The target is a putative gamma-glutamylcyclotransferase from Rhodospirillales.

Target sequence: MLLFAFGTLMDADVRALVLGRASPDAEARPAILPDHRRLRVAGEVYPAVVPDPGGAVAGLLLPLRSPHERERVQYFEGLHQILRGHTVRCRRDGPVTALVCASADTVQVGTEPWSFAAWRARHKAVYLSATAAYMAGFGRVGVREALAGWAGAFAAVPPGGSASAGG

Starting minibinder sequence: MAEFAGMSPAERTAKRRRILLLLALHELNEQMNAAGIPPEDQAAMKAALRAAQERIPDGPDFKDRLNAARRRLIEEWERRNR

A model of the two together, with the target as the first chain:
Amino acid sequence: MLLFAFGTLMDADVRALVLGRASPDAEARPAILPDHRRLRVAGEVYPAVVPDPGGAVAGLLLPLRSPHERERVQYFEGLHQILRGHTVRCRRDGPVTALVCASADTVQVGTEPWSFAAWRARHKAVYLSATAAYMAGFGRVGVREALAGWAGAFAAVPPGGSASAGG
Amino acid sequence: MAEFAGMSPAERTAKRRRILLLLALHELNEQMNAAGIPPEDQAAMKAALRAAQERIPDGPDFKDRLNAARRRLIEEWERRNR
């Protein structure tokens, strides 16, 4: 099974956390998702793809080596995106079917193009820590429960605090 | 966690509101599908919930008020459409 990565999963360290195994760039193959564009999700540091006739999104084809790895990717995508089959173009193999994360209709996609290089420079370290914490729940905590727990942790902080009042 | 530690109070509040809205929209989708609500009405009801949450002040009762707005949208649709 092939996954088309167009966002943070293009980073090998993120892939290792999500798949629960090393996923080096050497096993990845460059590919193009036609008729889409990649935009930043509103208020977030990660992207989504949206239909855009004539557009193209450069990304990576990644092997998923078991149904378990597909389940881990779906857990990582949470309620934000849904894995669906799409045709992508690979220079080596031509057109192939791969899973692509399509935005759920509950997600608000922004208008700013998303840059992998900019994300890697500015956001990767914090994103990687958050991903590790979230993925520790796989197989133990459902997606909705995990998100509800995060919402509770973000509860309002008293106005006087310049740093987190209780972590 | 490191993301949380680096956020201002305003950023934490905004993130909490986005997560709670996401959860409420998914619950609304499940309820609308179970009730057989047509796609055009579903789109309108999601837009209404987004608008309603913008009018709810920040605070500890935001989640409860958001959920009440969600339930009200379903009740109103059912009342009008039987």
């Amino acid at each position: 099974m092939l996954l088309f990565a167009f966002g943070t999963l293009m980073d090998a360290d993120v892939r290792a956390l999500v798949l629960g195994r090393a996923s080096p760039d050497a096993e990845a193959r460059p590919a193009i998702l036609p008729d889409h564009r990649r935009l930043r999700v509103a208020g977030e540091v990660y992207p989504a793809v949206v239909p855009d006739p004539g557009g193209a999104v450069a990304g990576l084809l990644l092997p998923l080596r078991s149904p378990h790895e597909r389940e881990r990717v779906q857990y990582f995508e949470g309620l934000h995106q849904i894995l669906r089959g799409h045709t992508v173009r690979c220079r080596r193999d031509g057109p192939v079917t791969a899973l692509v994360c399509a935005s759920a209709d509950t997600v608000q996609v922004g208008t700013e193009p998303w840059s992998f290089a900019a994300w890697r420079a500015r956001h990767k370290a914090v994103y990687l820590s958050a991903t590790a914490a979230y993925m520790a729940g796989f197989g133990r905590v459902g997606v909705r429960e995990a998100l509800a727990g995060w919402a509770g942790a973000f509860a309002a902080v008293p106005p006087g605090g310049s740093a987190s009042a209780g972590g | 966690m490191a993301e949380f530690a680096g956020m201002s109070p305003a950023e934490r509040t905004a993130k909490r509101r986005r997560i709670l809205l996401l959860l409420a929209l998914h619950e609304l989708n499940e309820q609308m599908n179970a009730a057989g609500i047509p796609p055009e009405d579903q789109a309108a009801m999601k837009a209404a919930l987004r608008a309603a949450q913008e009018r709810i002040p920040d605070g500890p009762d935001f989640k409860d008020r958001l959920n009440a707005a969600r339930r009200r949208l379903i009740e109103e649709w059912e009342r009008r459409n039987r």

All structures and binding changes described here were predicted computationally, not measured.

## Variant 1

Changing binder Ala2 to Gly left predicted affinity essentially unchanged. In the first helix, Ala2 had only grazed target Val126 and Ser129, and Gly2 was similarly peripheral. Binder Phe4 gained a contact with target Trp150, to no evident benefit. The starting design remained the running best.

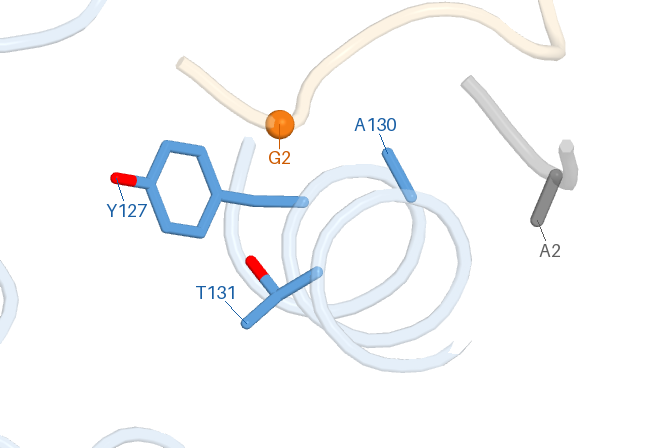
Ala2 to Gly near target Tyr127, Ala130 and Thr131, with the old binder overlaid on the new pose (old side chain gray, new orange, target residues blue). These views use one predicted model apiece and draw its polar contacts as dashes; the text goes by what most predictions agree on, which may be fewer bonds.

## Variant 2

With Glu3 to Lys, Phe4 to Trp, Lys15 to Arg and Leu25 to Val, predicted affinity fell. The original residues had touched target Val126, Ala153, Phe154 and Thr106, and binder Lys15 had formed a salt bridge with target Glu44. The variant could not be placed reliably, so the cause remained unresolved.

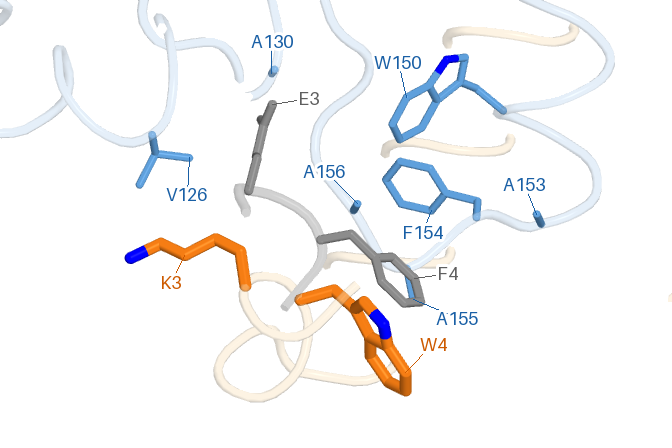
Phe4 to Trp and Glu3 to Lys, with target Val126, Trp150 and Phe154.

## Variant 3

Combining Glu3 to Asp, Arg18 to Tyr, Leu20 to Ile and Leu25 to Gln made predicted affinity fall sharply. No dependable binding mode emerged. Binder Arg18 had paired with target Glu44 and hydrogen-bonded to the Gly43 backbone. Tyrosine cannot supply that positive charge, which may have contributed, although the edit was not isolated.

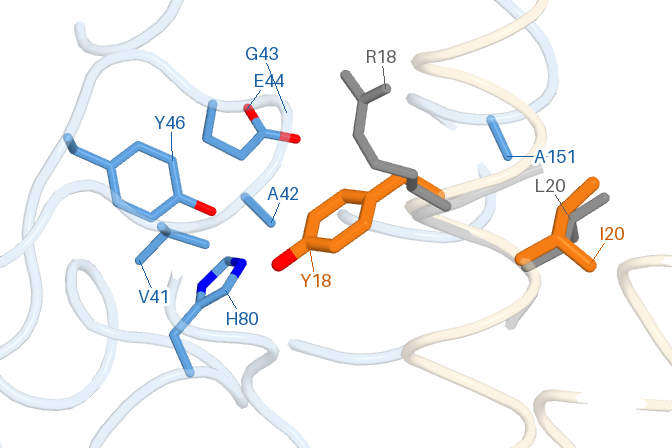
Arg18 to Tyr and Leu20 to Ile, with target Gly43, Glu44 and Ala151.

## Variant 4

Glu3 to Phe alone made little difference to predicted affinity. The ring kept the contact with target Val126 and also reached Ser129 and Trp150. Elsewhere, binder Arg18 gained packing against target Glu44, while binder His26 lost its hydrogen bond to target Thr106. Gains and losses may have cancelled, and the edit was not kept.

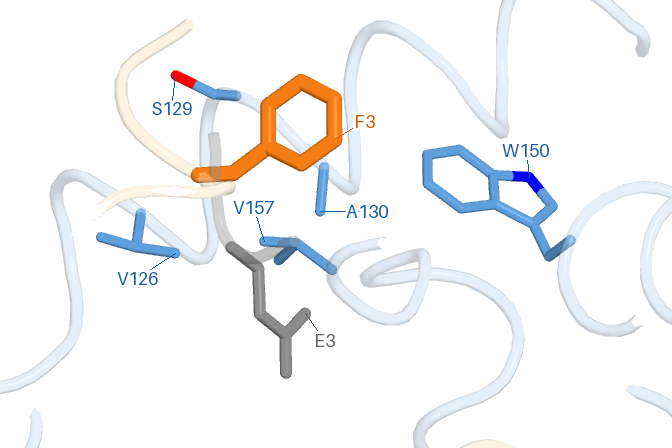
Glu3 to Phe beside target Val126, Ser129 and Trp150.

## Variant 5

After Glu3 to Ile, Phe4 to Leu and Arg12 to Gln, predicted affinity held steady. Binder Ile3 lay against target Ala130 and Trp150 instead of Val126, and formed a backbone hydrogen bond with Gly161. Binder Leu4 and Gln12 both preserved contact with target Phe154, which may explain the tolerance. The running best did not change.

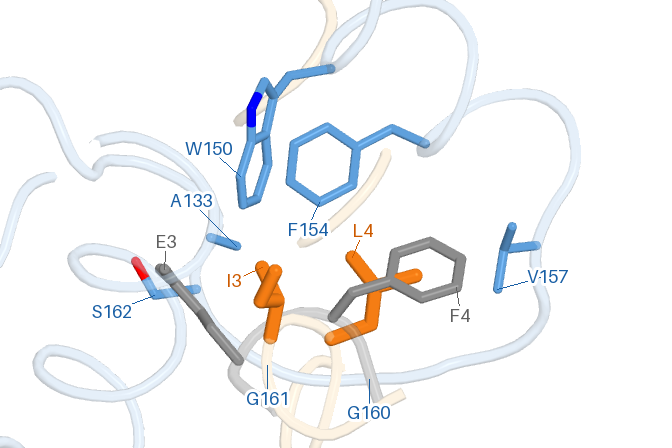
Glu3 to Ile and Phe4 to Leu, with target Trp150, Phe154, Val157 and Gly161.

## Variant 6

Met1 to Ile, Ile19 to Met and Arg50 to Leu together lowered predicted affinity. Binder Ile19 had nestled among target Leu147, Trp150, Ala151 and Phe154, and binder Arg50 had hydrogen-bonded to the backbone of target Thr106. Flexible methionine may fit that hydrophobic patch less well, and a leucine side chain cannot donate the bond, but the pose was too uncertain to confirm either idea.

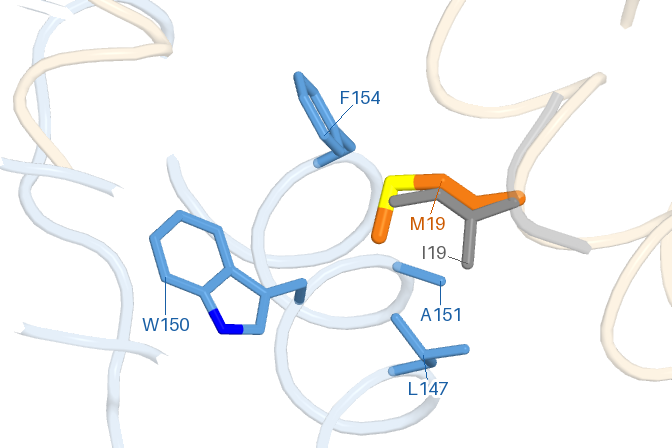
Ile19 to Met with target Leu147, Trp150, Ala151 and Phe154.

## Variant 7

This variant carried Pro9 to Tyr, Lys15 to Pro and Leu20 to Tyr, and its predicted affinity fell. The complex was not modelled with confidence. Proline at position 15 removed the charge facing target Glu44 and could have distorted the binder's second helix, while tyrosine at position 20 might have crowded target Ala151. Binder Pro9 had made no lasting target contact.

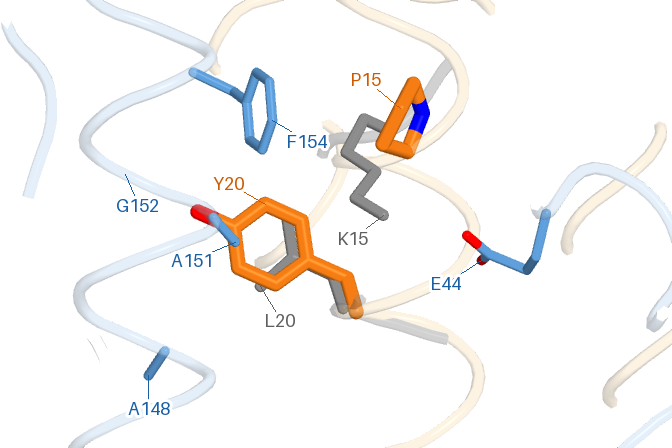
Lys15 to Pro and Leu20 to Tyr, with target Glu44, Ala151 and Phe154.

## Variant 8

Ala2 to Arg, Phe4 to Tyr and Ile19 to Leu left predicted affinity about level. The pose shifted, with binder Tyr4 meeting target Val126 instead of Ala153 and Phe154, and binder Leu19 retaining only target Trp150 and Ala151. Binder His26 also lost its hydrogen bonds to the target. The contacts did not explain why these losses were tolerated, and the starting design stayed the running best.

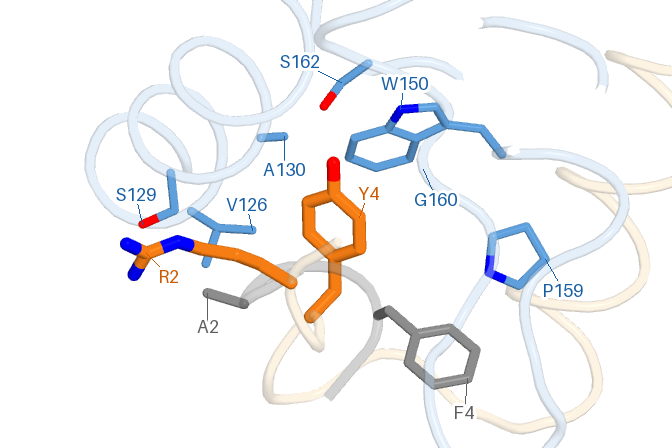
Phe4 to Tyr and Ala2 to Arg, with target Val126, Ser129 and Trp150.

## Variant 9

With Arg16 to Ser, predicted affinity rose sharply. Serine kept arginine's contacts with target Ala151, Phe154 and Ala155 and added a hydrogen bond to the Ala151 backbone. Binder Arg12 gained a bond to the backbone of target Ala153, while binder Glu3 lost its packing against target Val126. A small polar residue probably suited this alanine-rich helix face, where short side chains leave the backbone accessible. This variant became the running best.

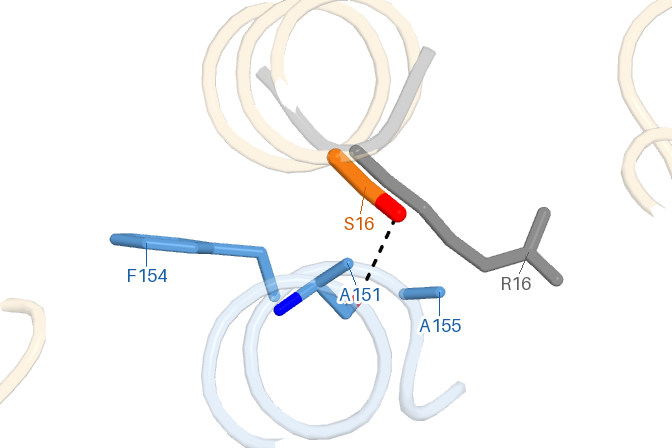
Arg16 to Ser against target Ala151, Phe154 and Ala155.

## Variant 10

Glu3 to Phe, now made alongside Ser16, caused a large fall in predicted affinity. Unlike the glutamate, Phe3 engaged target Ala130 and Trp150, but the binder shifted. Despite new contacts elsewhere, including binder Phe4 with target Trp150, binder Met7 and Arg12 left target Phe154, and the bond to target Ala153 disappeared. Since the same edit was neutral in variant 4, its cost appeared to depend on the surrounding sequence.

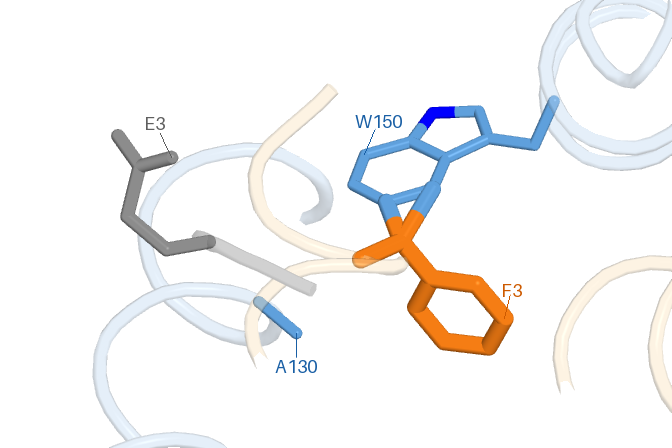
Glu3 to Phe near target Ala130 and Trp150, with the old binder overlaid on the new pose.

## Variant 11

When Glu3 to Phe was joined by Glu40 to Asp and Lys46 to Arg, predicted affinity fell below the running best. Binder Phe3 contacted target Ser129, Ala130 and Trp150, and binder Arg46 kept the salt bridge to target Asp105 while adding packing. Binder Asp40 stayed outside the interface. Binder Arg12 again lost its bond to target Ala153, though that alone need not explain the fall.

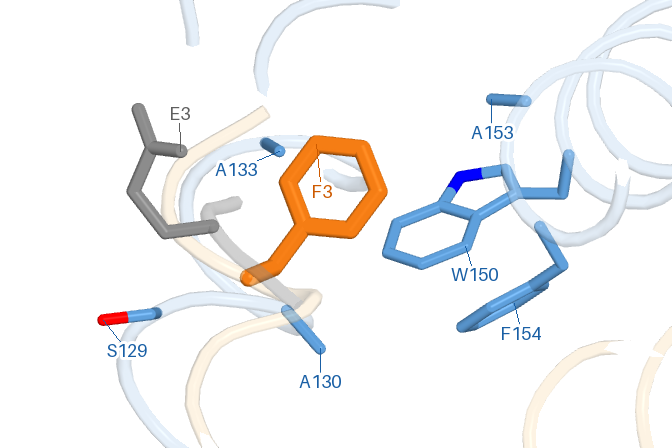
Glu3 to Phe with target Ser129, Ala130 and Trp150.

## Variant 12

Ala2 to Gly, Phe4 to Met, Gln42 to Arg and Lys46 to Arg raised predicted affinity. Binder Arg46 both paired with and lay against target Asp105, as its broad guanidinium group allows. Binder Gly2, Met4 and Arg42 made no persistent target contacts, so Phe4's packing against target Ala153 and Phe154 was given up, as was binder Arg12's bond to the target backbone. The contacts did not clearly account for the gain, and no single edit could be credited. All four were carried forward.

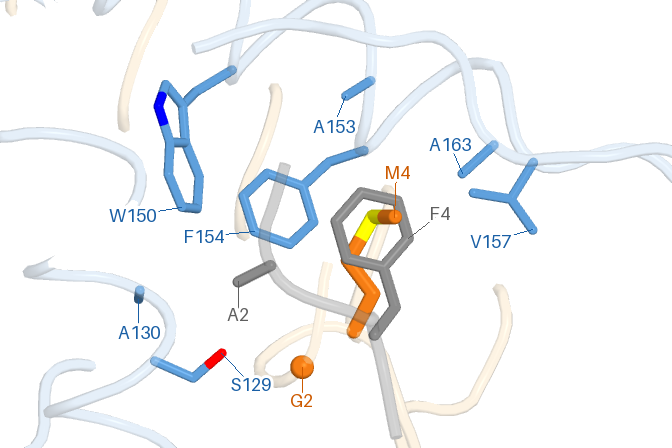
Phe4 to Met and Ala2 to Gly, with target Ser129, Ala153 and Phe154.

## Variant 13

On adding Glu3 to Phe, Gly6 to Ala and Glu75 to Arg, predicted affinity rose. Where glutamate had only brushed target Val126, the ring settled against Ser129, Ala130, Trp150 and Phe154. Binder Met4 gained contact with target Ala153, while binder Ala6 and Arg75 had no stable target partners.

The earlier Phe3 variants all retained Phe4, so a flexible methionine neighbour may have let the ring fit better. Ala6 might also have stabilized the first helix, and these effects were not separated. The variant became the running best.

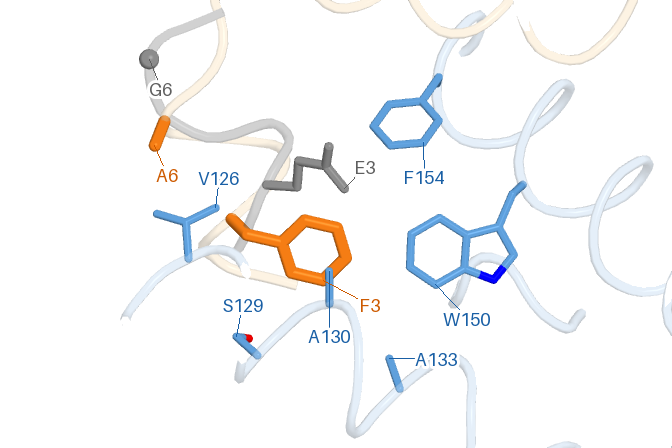
Glu3 to Phe and Gly6 to Ala, with target Ser129, Ala130, Trp150 and Phe154.

## Variant 14

Arg18 to Lys, Leu22 to Ile and Leu23 to Tyr produced a steep fall in predicted affinity. Binder Arg18 had held target Gly43 and Glu44, binder Leu22 had covered target Leu79, His80 and Thr106, and binder Leu23 had met target Arg144, Leu147 and Ala148. Charge was conserved, suggesting that shape mattered at one or more of these sites, but there was no trustworthy pose to inspect.

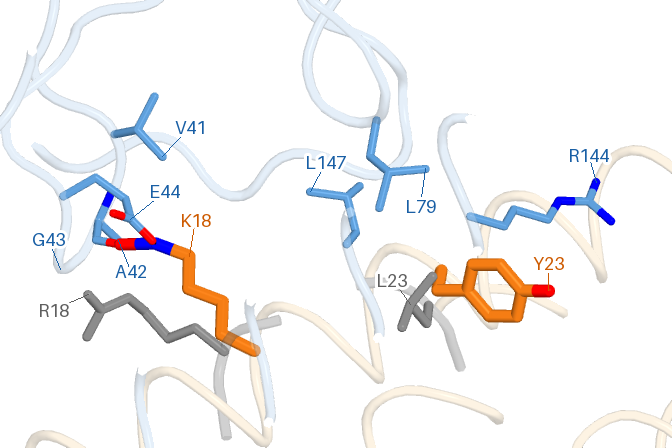
Leu23 to Tyr and Arg18 to Lys, with target Gly43, Glu44, Arg144 and Leu147.

## Variant 15

With Phe3 to Tyr, Arg12 to Leu, Arg18 to Asn and Arg50 to His, predicted affinity fell markedly. Binder Tyr3 did not reach target Phe154, binder Asn18 replaced the salt bridge to target Glu44 with a hydrogen bond, and binder His50 touched target Gln108 instead of bonding to Thr106. Binder Met7, Ser16 and Glu27 also lost interactions with target Phe154, Ala151 and Arg144, respectively. The cost was plausibly spread across several sites.

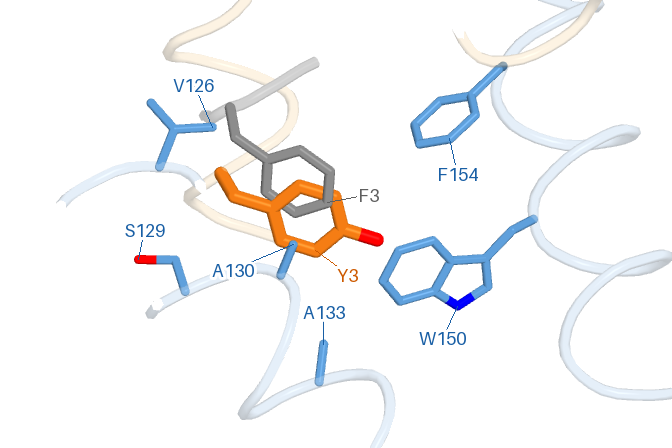
Phe3 to Tyr beside target Ser129, Ala130, Trp150 and Phe154.

## Variant 16

Ile37 to Val had no appreciable effect on predicted affinity. Neither side chain engaged the target from this binder loop, consistent with a neutral trim of one carbon. The running best was retained.

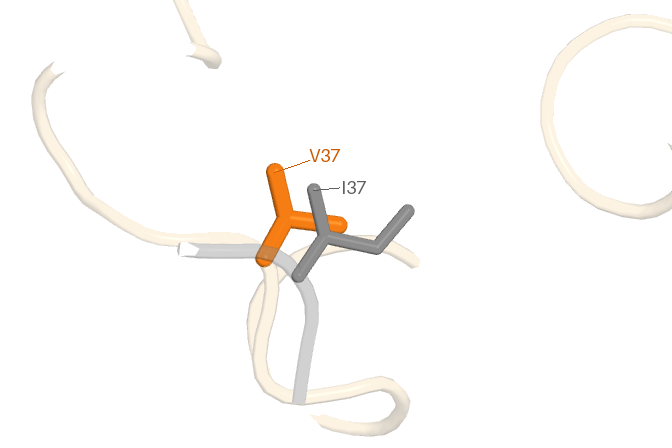
Ile37 to Val, with no target residue close enough to be drawn.

## Variant 17

Lys15 to Tyr alone sent predicted affinity sharply down. Tyrosine maintained contact with target Phe154 but lost the salt bridge to Glu44, and a new bond from binder Arg46 to the backbone of target Asp105 did not compensate. Lysine probably suited this site because its aliphatic stem could lie against the ring while its charged tip reached the carboxylate.

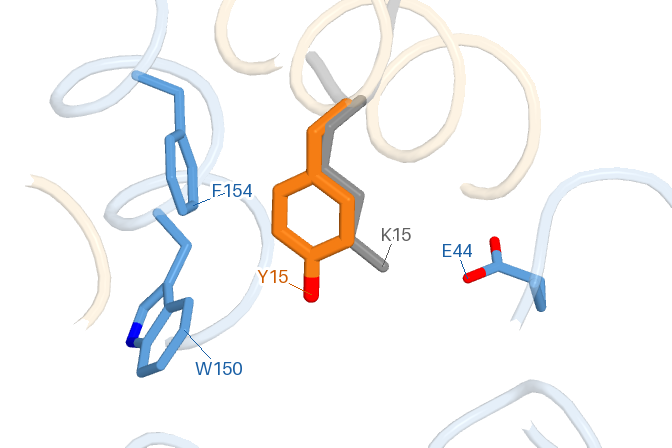
Lys15 to Tyr with target Glu44, Trp150 and Phe154.

## Variant 18

Following Phe3 to Pro, Lys15 to Met, Leu25 to Met and His26 to Ile, predicted affinity fell steeply. The binder's placement became uncertain. The edits removed the ring against target Trp150, the charge facing Glu44, and the histidine that had hydrogen-bonded to target Leu79 and Thr106. Any of these losses could have contributed.

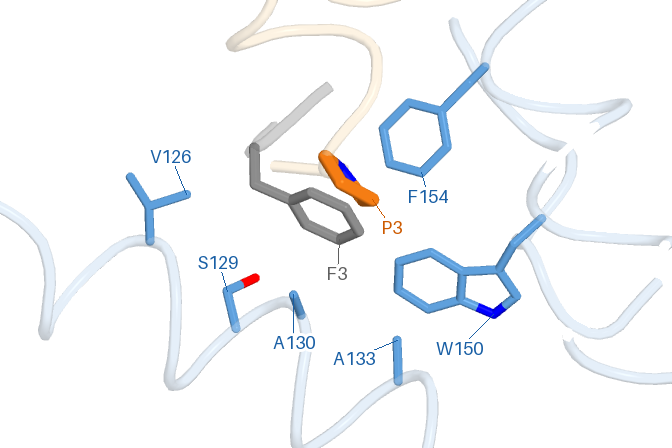
Phe3 to Pro near target Ala130, Trp150 and Phe154, with the variant overlaid on the earlier design's pose.

## Final design and target preferences

Variant 13 was the best overall, with predicted affinity far above that of the starting design. It carried Ala2 to Gly, Glu3 to Phe, Phe4 to Met, Gly6 to Ala, Arg16 to Ser, Gln42 to Arg, Lys46 to Arg and Glu75 to Arg.

Final sequence: MGFMAAMSPAERTAKSRRILLLLALHELNEQMNAAGIPPEDRAAMRAALRAAQERIPDGPDFKDRLNAARRRLIREWERRNR

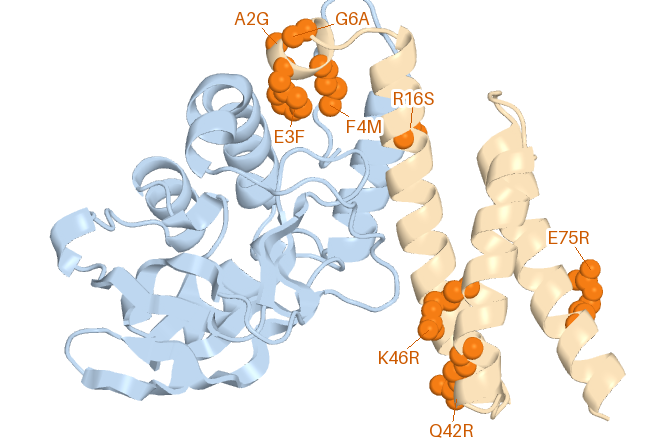
The final complex, with the target pale blue, the binder pale orange and side chains that differ from the start as orange spheres.

The predictions favored an interface carried by the binder's second helix. Its aliphatic core placed Ile19 against target Leu147, Trp150, Ala151 and Phe154, with binder Leu22 against target Leu79 and His80 and binder Leu23 against target Leu147 and Ala148. A small hydrogen-bond donor suited binder position 16, where serine gave the only gain traced to a single edit.

Complementary polar groups surrounded this core. Binder Lys15 and Arg18 paired with target Glu44, binder Glu27 and Glu30 with target Arg144, and binder Arg46 with target Asp105, while binder His26 and Arg50 hydrogen-bonded to target Thr106. Only Lys15 was tested alone among these, making its positive charge the best-supported preference.

At binder position 3, phenylalanine against target Trp150 and Phe154 was favored only in a design that also held Met4 and Ala6, among other edits. Next to Phe4 it was neutral or unfavorable despite its added contacts. The predictions argued against removing the charges facing target Glu44, reshaping several core side chains at once, or adding peripheral bulk that displaced existing contacts with target Phe154.